The target is a SprT-like domain-containing protein from Micrococcales, and the chain shown may be just one domain of it. The site is a mostly helical surface bordered by loops, where leucines and a methionine lie among histidines, glutamines and acidic residues.

Target sequence: MTSLEKSDSSVTNAQIEQMALELFQAHGVINYSFGFDRAIRRAGQCDYSKKRITLSKHFVATADLDQIHQVLLHEVAHALVGRSVGHGRLWKQQASLLGYRHEKLDGGVIAESSAKYLGECTAGHKHYRMRRPSSVLSCKLCAPSFSRSHLISWRAI

Starting minibinder, 91 residues: MSKREVILNSIGFGIKLLAFFLKIPEEDVERLKRRLRELAKLRGDPERFKKFADEILKEMLRIARNAKGGTERHRRQIMRIIRDVRELVKQ

Predicted starting complex, target first:
Amino acid sequence: MTSLEKSDSSVTNAQIEQMALELFQAHGVINYSFGFDRAIRRAGQCDYSKKRITLSKHFVATADLDQIHQVLLHEVAHALVGRSVGHGRLWKQQASLLGYRHEKLDGGVIAESSAKYLGECTAGHKHYRMRRPSSVLSCKLCAPSFSRSHLISWRAI
Amino acid sequence: MSKREVILNSIGFGIKLLAFFLKIPEEDVERLKRRLRELAKLRGDPERFKKFADEILKEMLRIARNAKGGTERHRRQIMRIIRDVRELVKQ
């Protein structure tokens, strides 16, 4: 909670919790609690048995508010449609109605599981996309600006 | 849940984000809440509902742009959330 003297661009866990609880109230899932977990392969989770939605601490450490909102909408859609639907047509319809964009999400697994293309740079960093990029891209993990030394090679997966 | 119900809920959520993160004046919060209640009365009129919802969302964007609280990063991120709701209205 001492983030006041670090970056003021980051979001605190207390702010994220307040945002989540307000979202649950707004969309009628007030029977769900919110928390954080230590998942490294997914950004969020909906636990139907415990009626609990959690976000990965790894995901929220670097996520923007709009990304956090998108993951929360994903999980709220699960809570609204219930256990037996998975990611099928009813879930997709509900998620789309809530404004979920069905885009790559930070935190890995959801974006990776949805990706159709894998990009790798020469250092071995992995990048995931739904479509083959139409322009040449370079790896931001290697260098923050475009760099021909760090180009990404794409393949279908 | 219907599309118009989701839009009403999403505008309500957006007003709370403006208050929580951007510390907008209480007078602006109360005005937006009044306009949301007016929008709710238009549920039976899709054309007027759509137009009025977009007007509220445009006002929310203007308020966010001029907000003195919060950070520039939070302002941009919350404006993106509000623009996403505008996309829902257009569909």
């Amino acid at each position: 909670m001492t983030s006041l003297e670090k970056s003021d661009s980051s979001v605190t866990n207390a702010q994220i919790e307040q945002m989540a609880l307000e979202l649950f109230q707004a969309h009628g899932v007030i029977n769900y609690s919110f928390g954080f977990d230590r998942a490294i392969r997914r950004a969020g989770q909906c636990d139907y048995s415990k009626k609990r939605i959690t976000l990965s601490k790894h995901f929220v450490a670097t996520a923007d508010l709009d990304q956090i909102h998108q993951v929360l909408l994903h999980e709220v859609a699960h809570a609204l449609v219930g256990r037996s639907v998975g990611h099928g047509r009813l879930w997709k319809q509900q998620a789309s109605l809530l404004g979920y964009r069905h885009e790559k999400l930070d935190g890995g697994v959801i974006a990776e599981s949805s990706a159709k293309y894998l990009g790798e740079c020469t250092a071995g960093h992995k990048h995931y996309r739904m479509r083959r990029p139409s322009s040449v891209l370079s790896c931001k993990l290697c260098a923050p600006s475009f760099s021909r030394s760090h180009l990404i090679s794409w393949r279908a997966i | 849940m219907s599309k118009r119900e989701v839009i009403l809920n999403s505008i309500g959520f957006g007003i709370k984000l403006l208050a929580f993160f951007l510390k907008i004046p209480e007078e602006d919060v109360e005005r937006l809440k009044r306009r949301l209640r007016e929008l709710a009365k238009l549920r039976g009129d899709p054309e007027r509902f759509k137009k009025f919802a977009d007007e509220i969302l445009k006002e929310m964007l203007r308020i966010a742009r001029n907000a003195k609280g919060g950070t520039e990063r939070h302002r941009r991120q919350i404006m993106r959330i509000i623009r996403d709701v505008r996309e829902l209205v257009k569909q």

All the structures and binding outcomes here come from computation, and none has been measured. Each round makes one or more swaps in the parent sequence, meaning the best binder so far.

Problem: Binder Ile81, in helix 4, rests against target Asp66 and His69. What does p.Ile81Asn do?

Solution: It is predicted to destabilize the complex greatly, and the parent stays. No reliable bound arrangement emerges. Asparagine is similar in size but polar, so this position probably needs a hydrophobic surface.

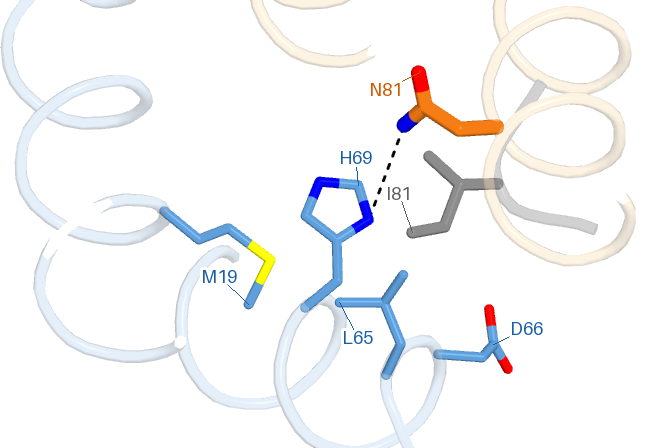
The p.Ile81Asn swap, with the old side chain gray, the new one orange, and target Met19, Leu65, Asp66 and His69 blue. Only one of the repeated predictions is pictured each time, with dashes for its possible hydrogen bonds; some don't hold up in repeat predictions, and the text doesn't count them.

Problem: In helix 1, binder Phe13 touches target Met19, Glu22, Leu23 and His69. How does p.Phe13Arg fare?

Solution: The calculation strongly disfavors it, so Phe13 remains. The binder can no longer be placed with confidence. Arginine could in principle pair with target Glu22, but burying a charge beside methionine and leucine likely costs more.

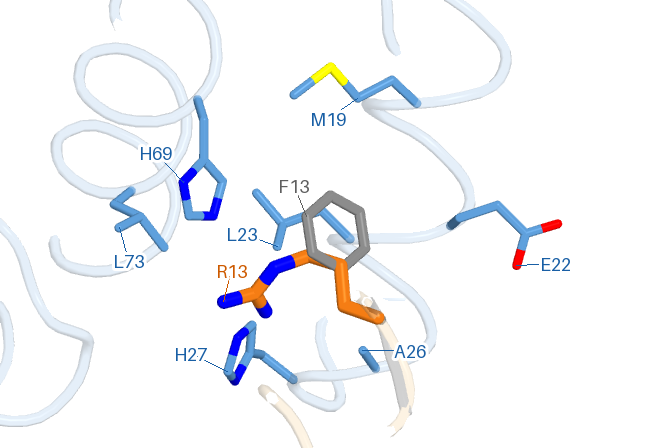
The p.Phe13Arg variant laid onto the parent's pose, near target Met19, Glu22, Leu23 and His69.

Problem: Binder Phe21, also in helix 1, lies against target Gln15 and Leu65. What follows from p.Phe21Leu?

Solution: A weaker binder is expected, and the swap is dropped. Leucine keeps both partners and binder Phe20 gains target Met19, but binder Gln77 loses its hydrogen bond to target Asp64. The smaller side chain may fill the space less fully.

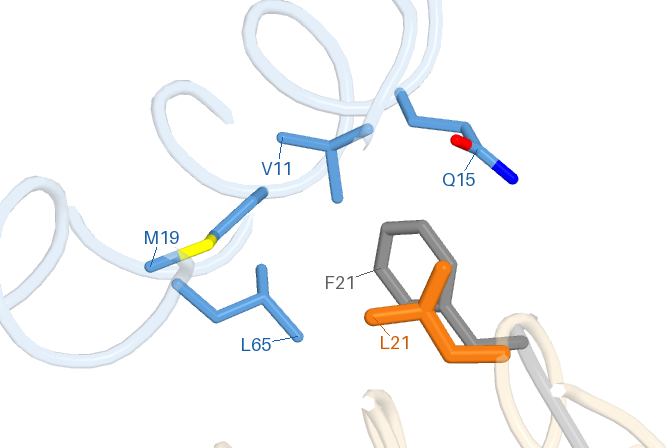
The p.Phe21Leu swap beside target Val11, Gln15, Met19 and Leu65.

Problem: Binder Phe20 touches target Gln18, binder Phe21 meets target Gln15 and Leu65, and binder Arg80 forms a salt bridge with target Asp66. What of p.Phe20Pro, p.Phe21His and p.Arg80Ile together?

Solution: The set is heavily disfavored by the calculation and is discarded. Its binding geometry is uncertain. Proline may disrupt helix 1, histidine adds polarity and isoleucine cannot form a salt bridge, but their effects cannot be separated.

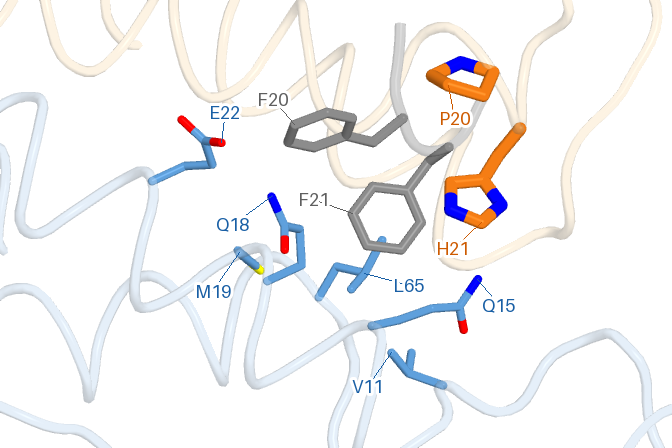
The p.Phe21His and p.Phe20Pro swaps overlaid on the parent's pose, near target Gln15, Gln18 and Leu65.

Problem: Return to binder Phe13, amid target Met19, Glu22, Leu23 and His69. How does p.Phe13Met compare?

Solution: It is expected to be a much weaker binder, so Phe13 stays. No dependable pose is found. Methionine is hydrophobic too, which suggests that the flat, rigid shape of the ring also matters.

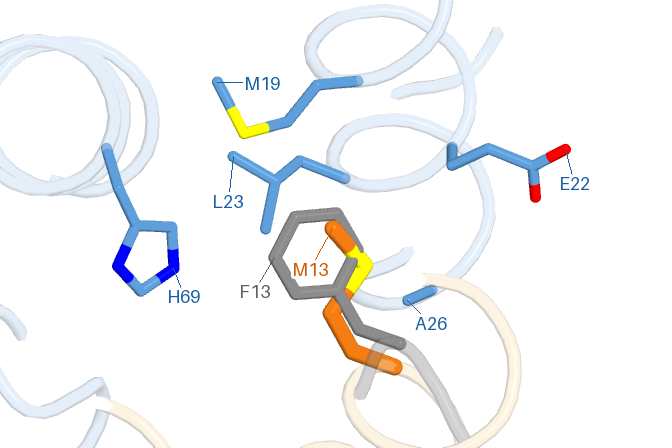
The p.Phe13Met swap among target Met19, Glu22, Leu23 and His69.

Problem: Binder Ser10, in helix 1, only grazes target His27. What happens with p.Ser10Tyr?

Solution: A large destabilization is predicted, and serine is retained. The model cannot settle on a placement, perhaps because the ring needs more room than the interface offers.

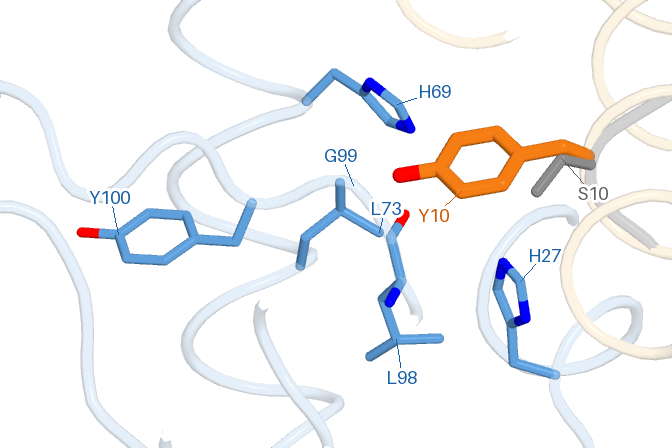
The p.Ser10Tyr variant laid onto the parent's pose, near target His27, His69, Leu73 and Leu98.

Problem: Binder Phe20, in helix 1, leans on target Gln18. What comes of p.Phe20Ile?

Solution: This swap is predicted to stabilize the complex and enters the parent sequence. Isoleucine still touches target Gln18, while binder Phe21 now reaches target Met19. A smaller hydrophobic neighbor may let that ring seat better.

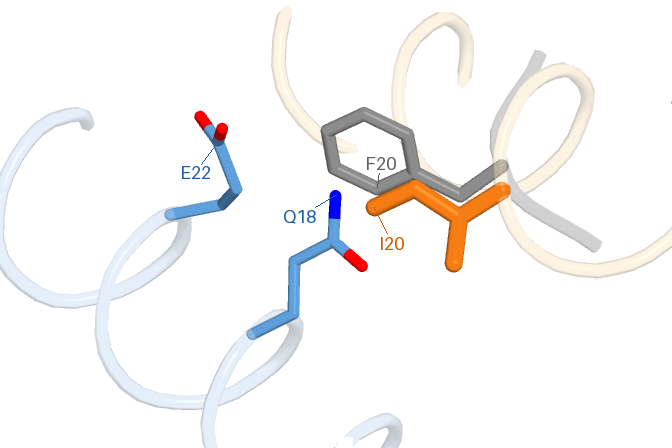
The p.Phe20Ile swap beside target Gln18 and Glu22.

Problem: Binder Asn9 hydrogen-bonds to the backbone of target Ala26. Binder Leu17 and Phe21 share target Met19, and the ring also meets target Val11, Gln15 and Leu65. What do p.Asn9Ser, p.Leu17Asp and p.Phe21Ser do?

Solution: Far weaker binding is expected, and none is kept. The variant has no trustworthy pose. Losing hydrophobic cover over target Met19 is a plausible cause, though no swap is isolated.

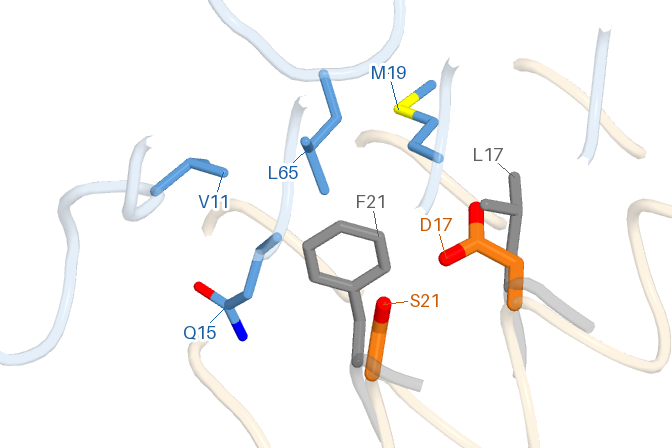
The p.Phe21Ser and p.Leu17Asp swaps overlaid on the parent's pose, near target Val11, Gln15, Met19 and Leu65.

Problem: Binder Lys3 and Val6 touch target Leu97, the valine also meets target Leu98, and binder Leu88 brushes target Ser96 and Leu97. How do p.Lys3Tyr, p.Val6Glu and p.Leu88Met fare?

Solution: The calculation strongly disfavors them, leaving the parent unchanged. Tyrosine keeps target Leu97, methionine reaches target Leu98 and Gly99, and glutamate trades target Leu98 for a hydrogen bond to target His27. A charge beside leucines may be costly, but any of the swaps could contribute.

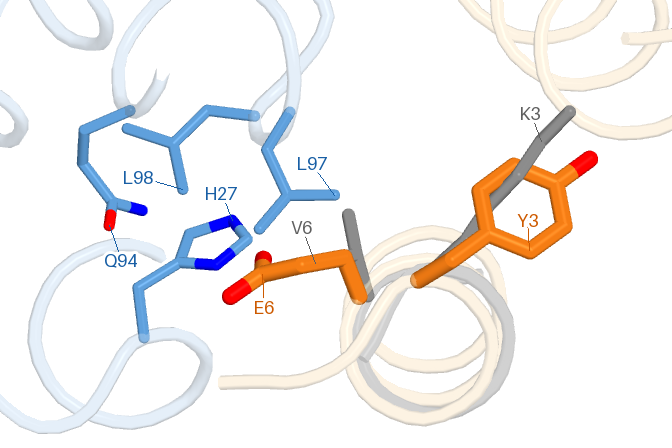
The p.Val6Glu and p.Lys3Tyr swaps with target His27, Gln94, Leu97 and Leu98.

Problem: Binder Leu88, in helix 4, makes only glancing contact with target Ser96 and Leu97. What about p.Leu88Arg alone?

Solution: A stronger binder is expected, and it becomes the parent sequence. Arginine hydrogen-bonds to the backbone of target Leu97 and Leu98 and rests on target Gly99. Its long side chain probably suits exposed carbonyls at this helix end, outweighing the polar links that binder Arg73 and Gln77 lose with target Asp64.

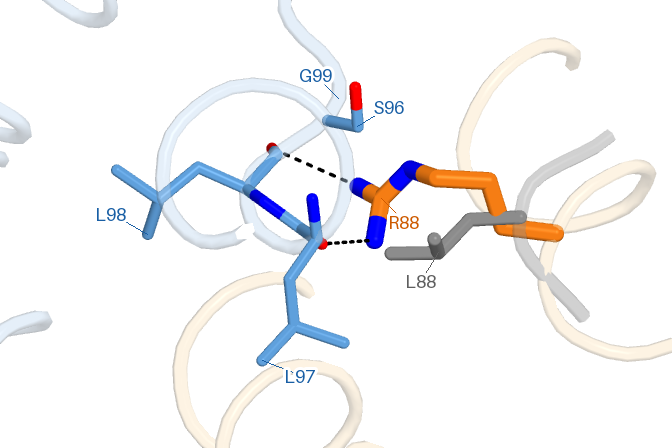
The p.Leu88Arg swap with target Ser96, Leu97, Leu98 and Gly99.

Problem: Binder Val6 meets target Leu97 and Leu98; binder Phe13, target Met19, Glu22, Leu23 and His69; and binder Ile81, target Asp66 and His69. What results from p.Val6Ile, p.Phe13Tyr and p.Ile81Phe?

Solution: Together they are predicted to destabilize the complex severely, and the parent stands. Isoleucine keeps valine's partners, tyrosine hydrogen-bonds to the backbone of target Met19, and phenylalanine loses target Asp66. Binder Leu17 also leaves target Met19. The combined bulk may crowd the interface.

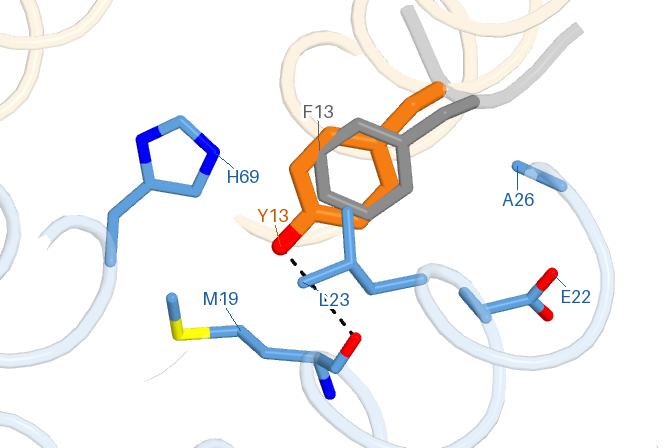
The p.Phe13Tyr swap among target Met19, Glu22, Leu23 and His69.

Problem: Binder Asn9, in helix 1, bonds to the backbone of target Ala26 and touches target His27. What does p.Asn9Lys change?

Solution: It is disfavored by the calculation and set aside. Lysine touches both residues without the hydrogen bond, and binder Arg88 loses its bond to target Leu98. The added length or charge may shift the binder.

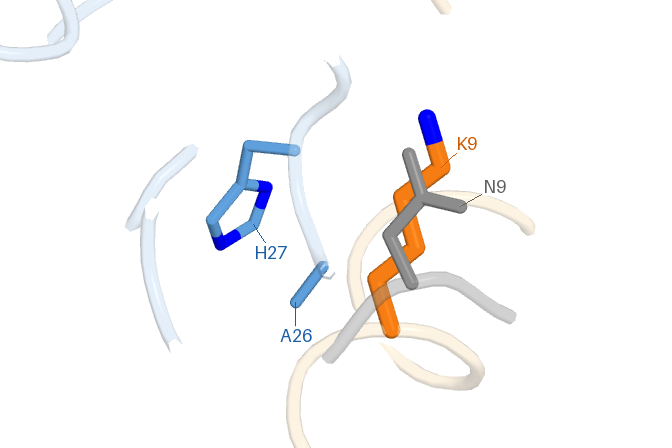
The p.Asn9Lys swap beside target Ala26 and His27.

Problem: Binder Ser10 still just skims target His27. How does p.Ser10His turn out?

Solution: The variant is expected to bind more weakly, so serine stays. Histidine contacts target His27 and Leu73 and bonds to the backbone of target Leu98, while binder Arg88 loses its own bond there. As with tyrosine, a ring may be too bulky, whatever contacts it adds.

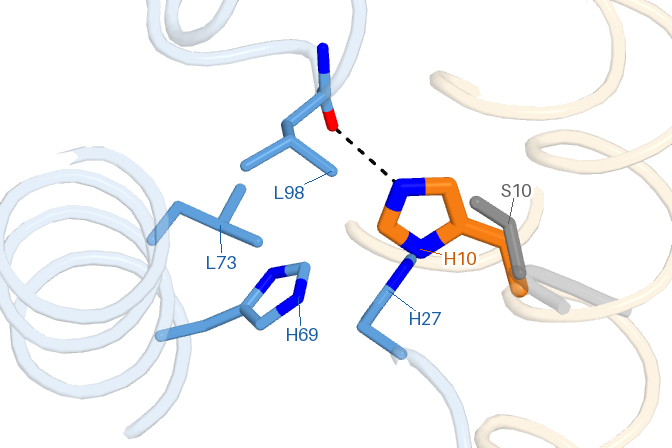
The p.Ser10His swap among target His27, His69, Leu73 and Leu98.

Problem: Consider binder Asn9 again, against target Ala26 and His27. What is the effect of p.Asn9Gly?

Solution: Predicted stability is about the same, and the parent is kept. Glycine hardly reaches either residue, while binder Met1 gains target His27 and Gln94, and binder Ile81 loses target Asp66. Asparagine's hydrogen bond seems dispensable, so its loss alone is unlikely to explain the lysine result.

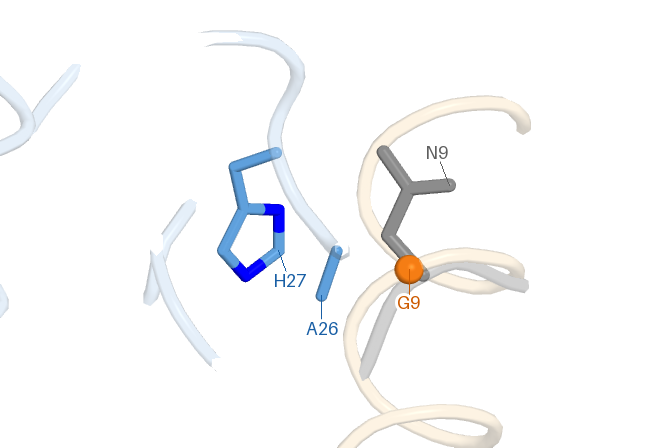
The p.Asn9Gly swap beside target Ala26 and His27.

Problem: Binder Arg43, in a loop, has no lasting target contact. In helix 4, binder His74 and Gln77 both touch target Leu65 and bond to the backbone of target Ser10 and Leu65, respectively. What do p.Arg43Leu, p.His74Ser and p.Gln77Ser do?

Solution: The calculation favors the set, which joins the parent sequence. Binder Ser74 hydrogen-bonds to target Asp8, binder Ser77 touches target Leu65 and Asp66, and binder Ile20 gains target Gln15. The new leucine stays off the interface. Smaller side chains may allow a closer approach, but no single swap can take the credit.

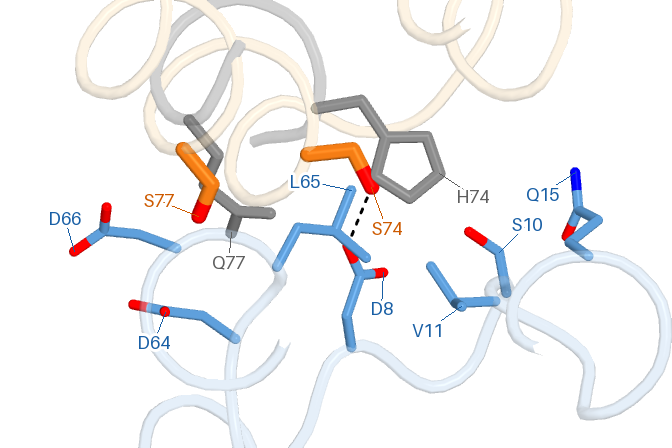
The p.Gln77Ser and p.His74Ser swaps with target Asp8, Ser10, Asp64, Leu65 and Asp66.

Problem: Binder Lys23, in a loop, scarcely reaches target Gln15. What follows from p.Lys23Tyr?

Solution: Binding is expected to be essentially unchanged, so lysine remains. Tyrosine hydrogen-bonds to target Gln15, but that bond may merely replace one with water.

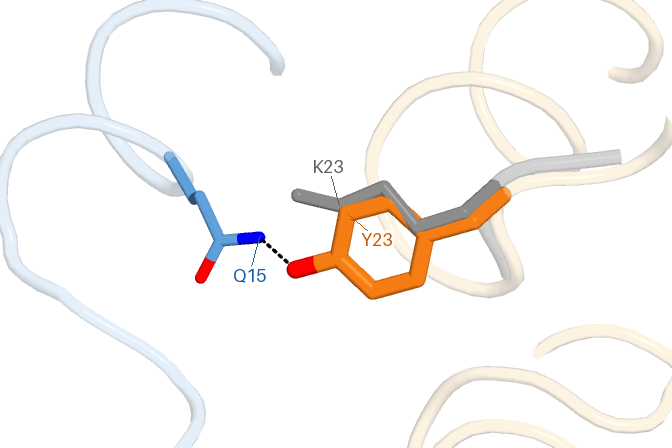
The p.Lys23Tyr swap beside target Gln15.

The best design of the series carries p.Phe20Ile, p.Arg43Leu, p.His74Ser, p.Gln77Ser and p.Leu88Arg. It is expected to be a far stronger binder than the start, and its interface is modelled with confidence.

Final sequence: MSKREVILNSIGFGIKLLAIFLKIPEEDVERLKRRLRELAKLLGDPERFKKFADEILKEMLRIARNAKGGTERSRRSIMRIIRDVRERVKQ

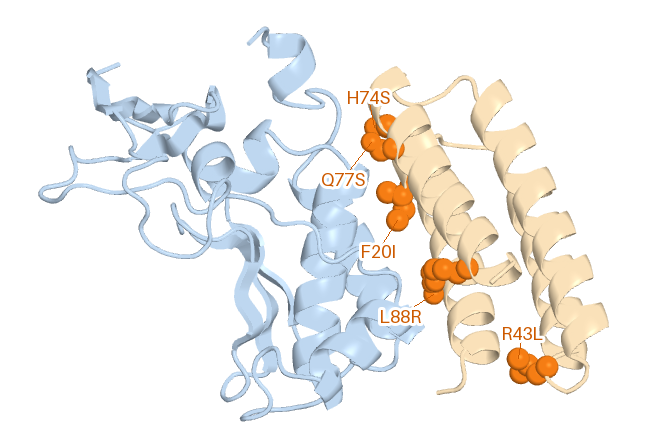
The whole final complex, with the target pale blue, the binder pale orange and side chains that differ from the start as orange spheres.

What, then, does this target want? The predictions favor a hydrophobic center built from binder helices 1 and 4. Binder Phe13 lies against target Met19, Leu23 and His69, binder Phe21 against target Val11, Met19 and Leu65, and binder Ile81 against target Asp66 and His69. Binder Val6 and Leu17 extend this surface, though neither is tested alone.

Around that center, the calculation prefers isoleucine to phenylalanine at binder position 20, and arginine to leucine at 88, where it reaches the target backbone. Serines at 74 and 77 are favored as part of a set with binder Leu43. The predictions argue against replacing the binder's central phenylalanines, making position 81 polar, putting a ring at 10 or placing lysine at 9. An extra hydrogen bond alone is no assurance of stronger predicted binding.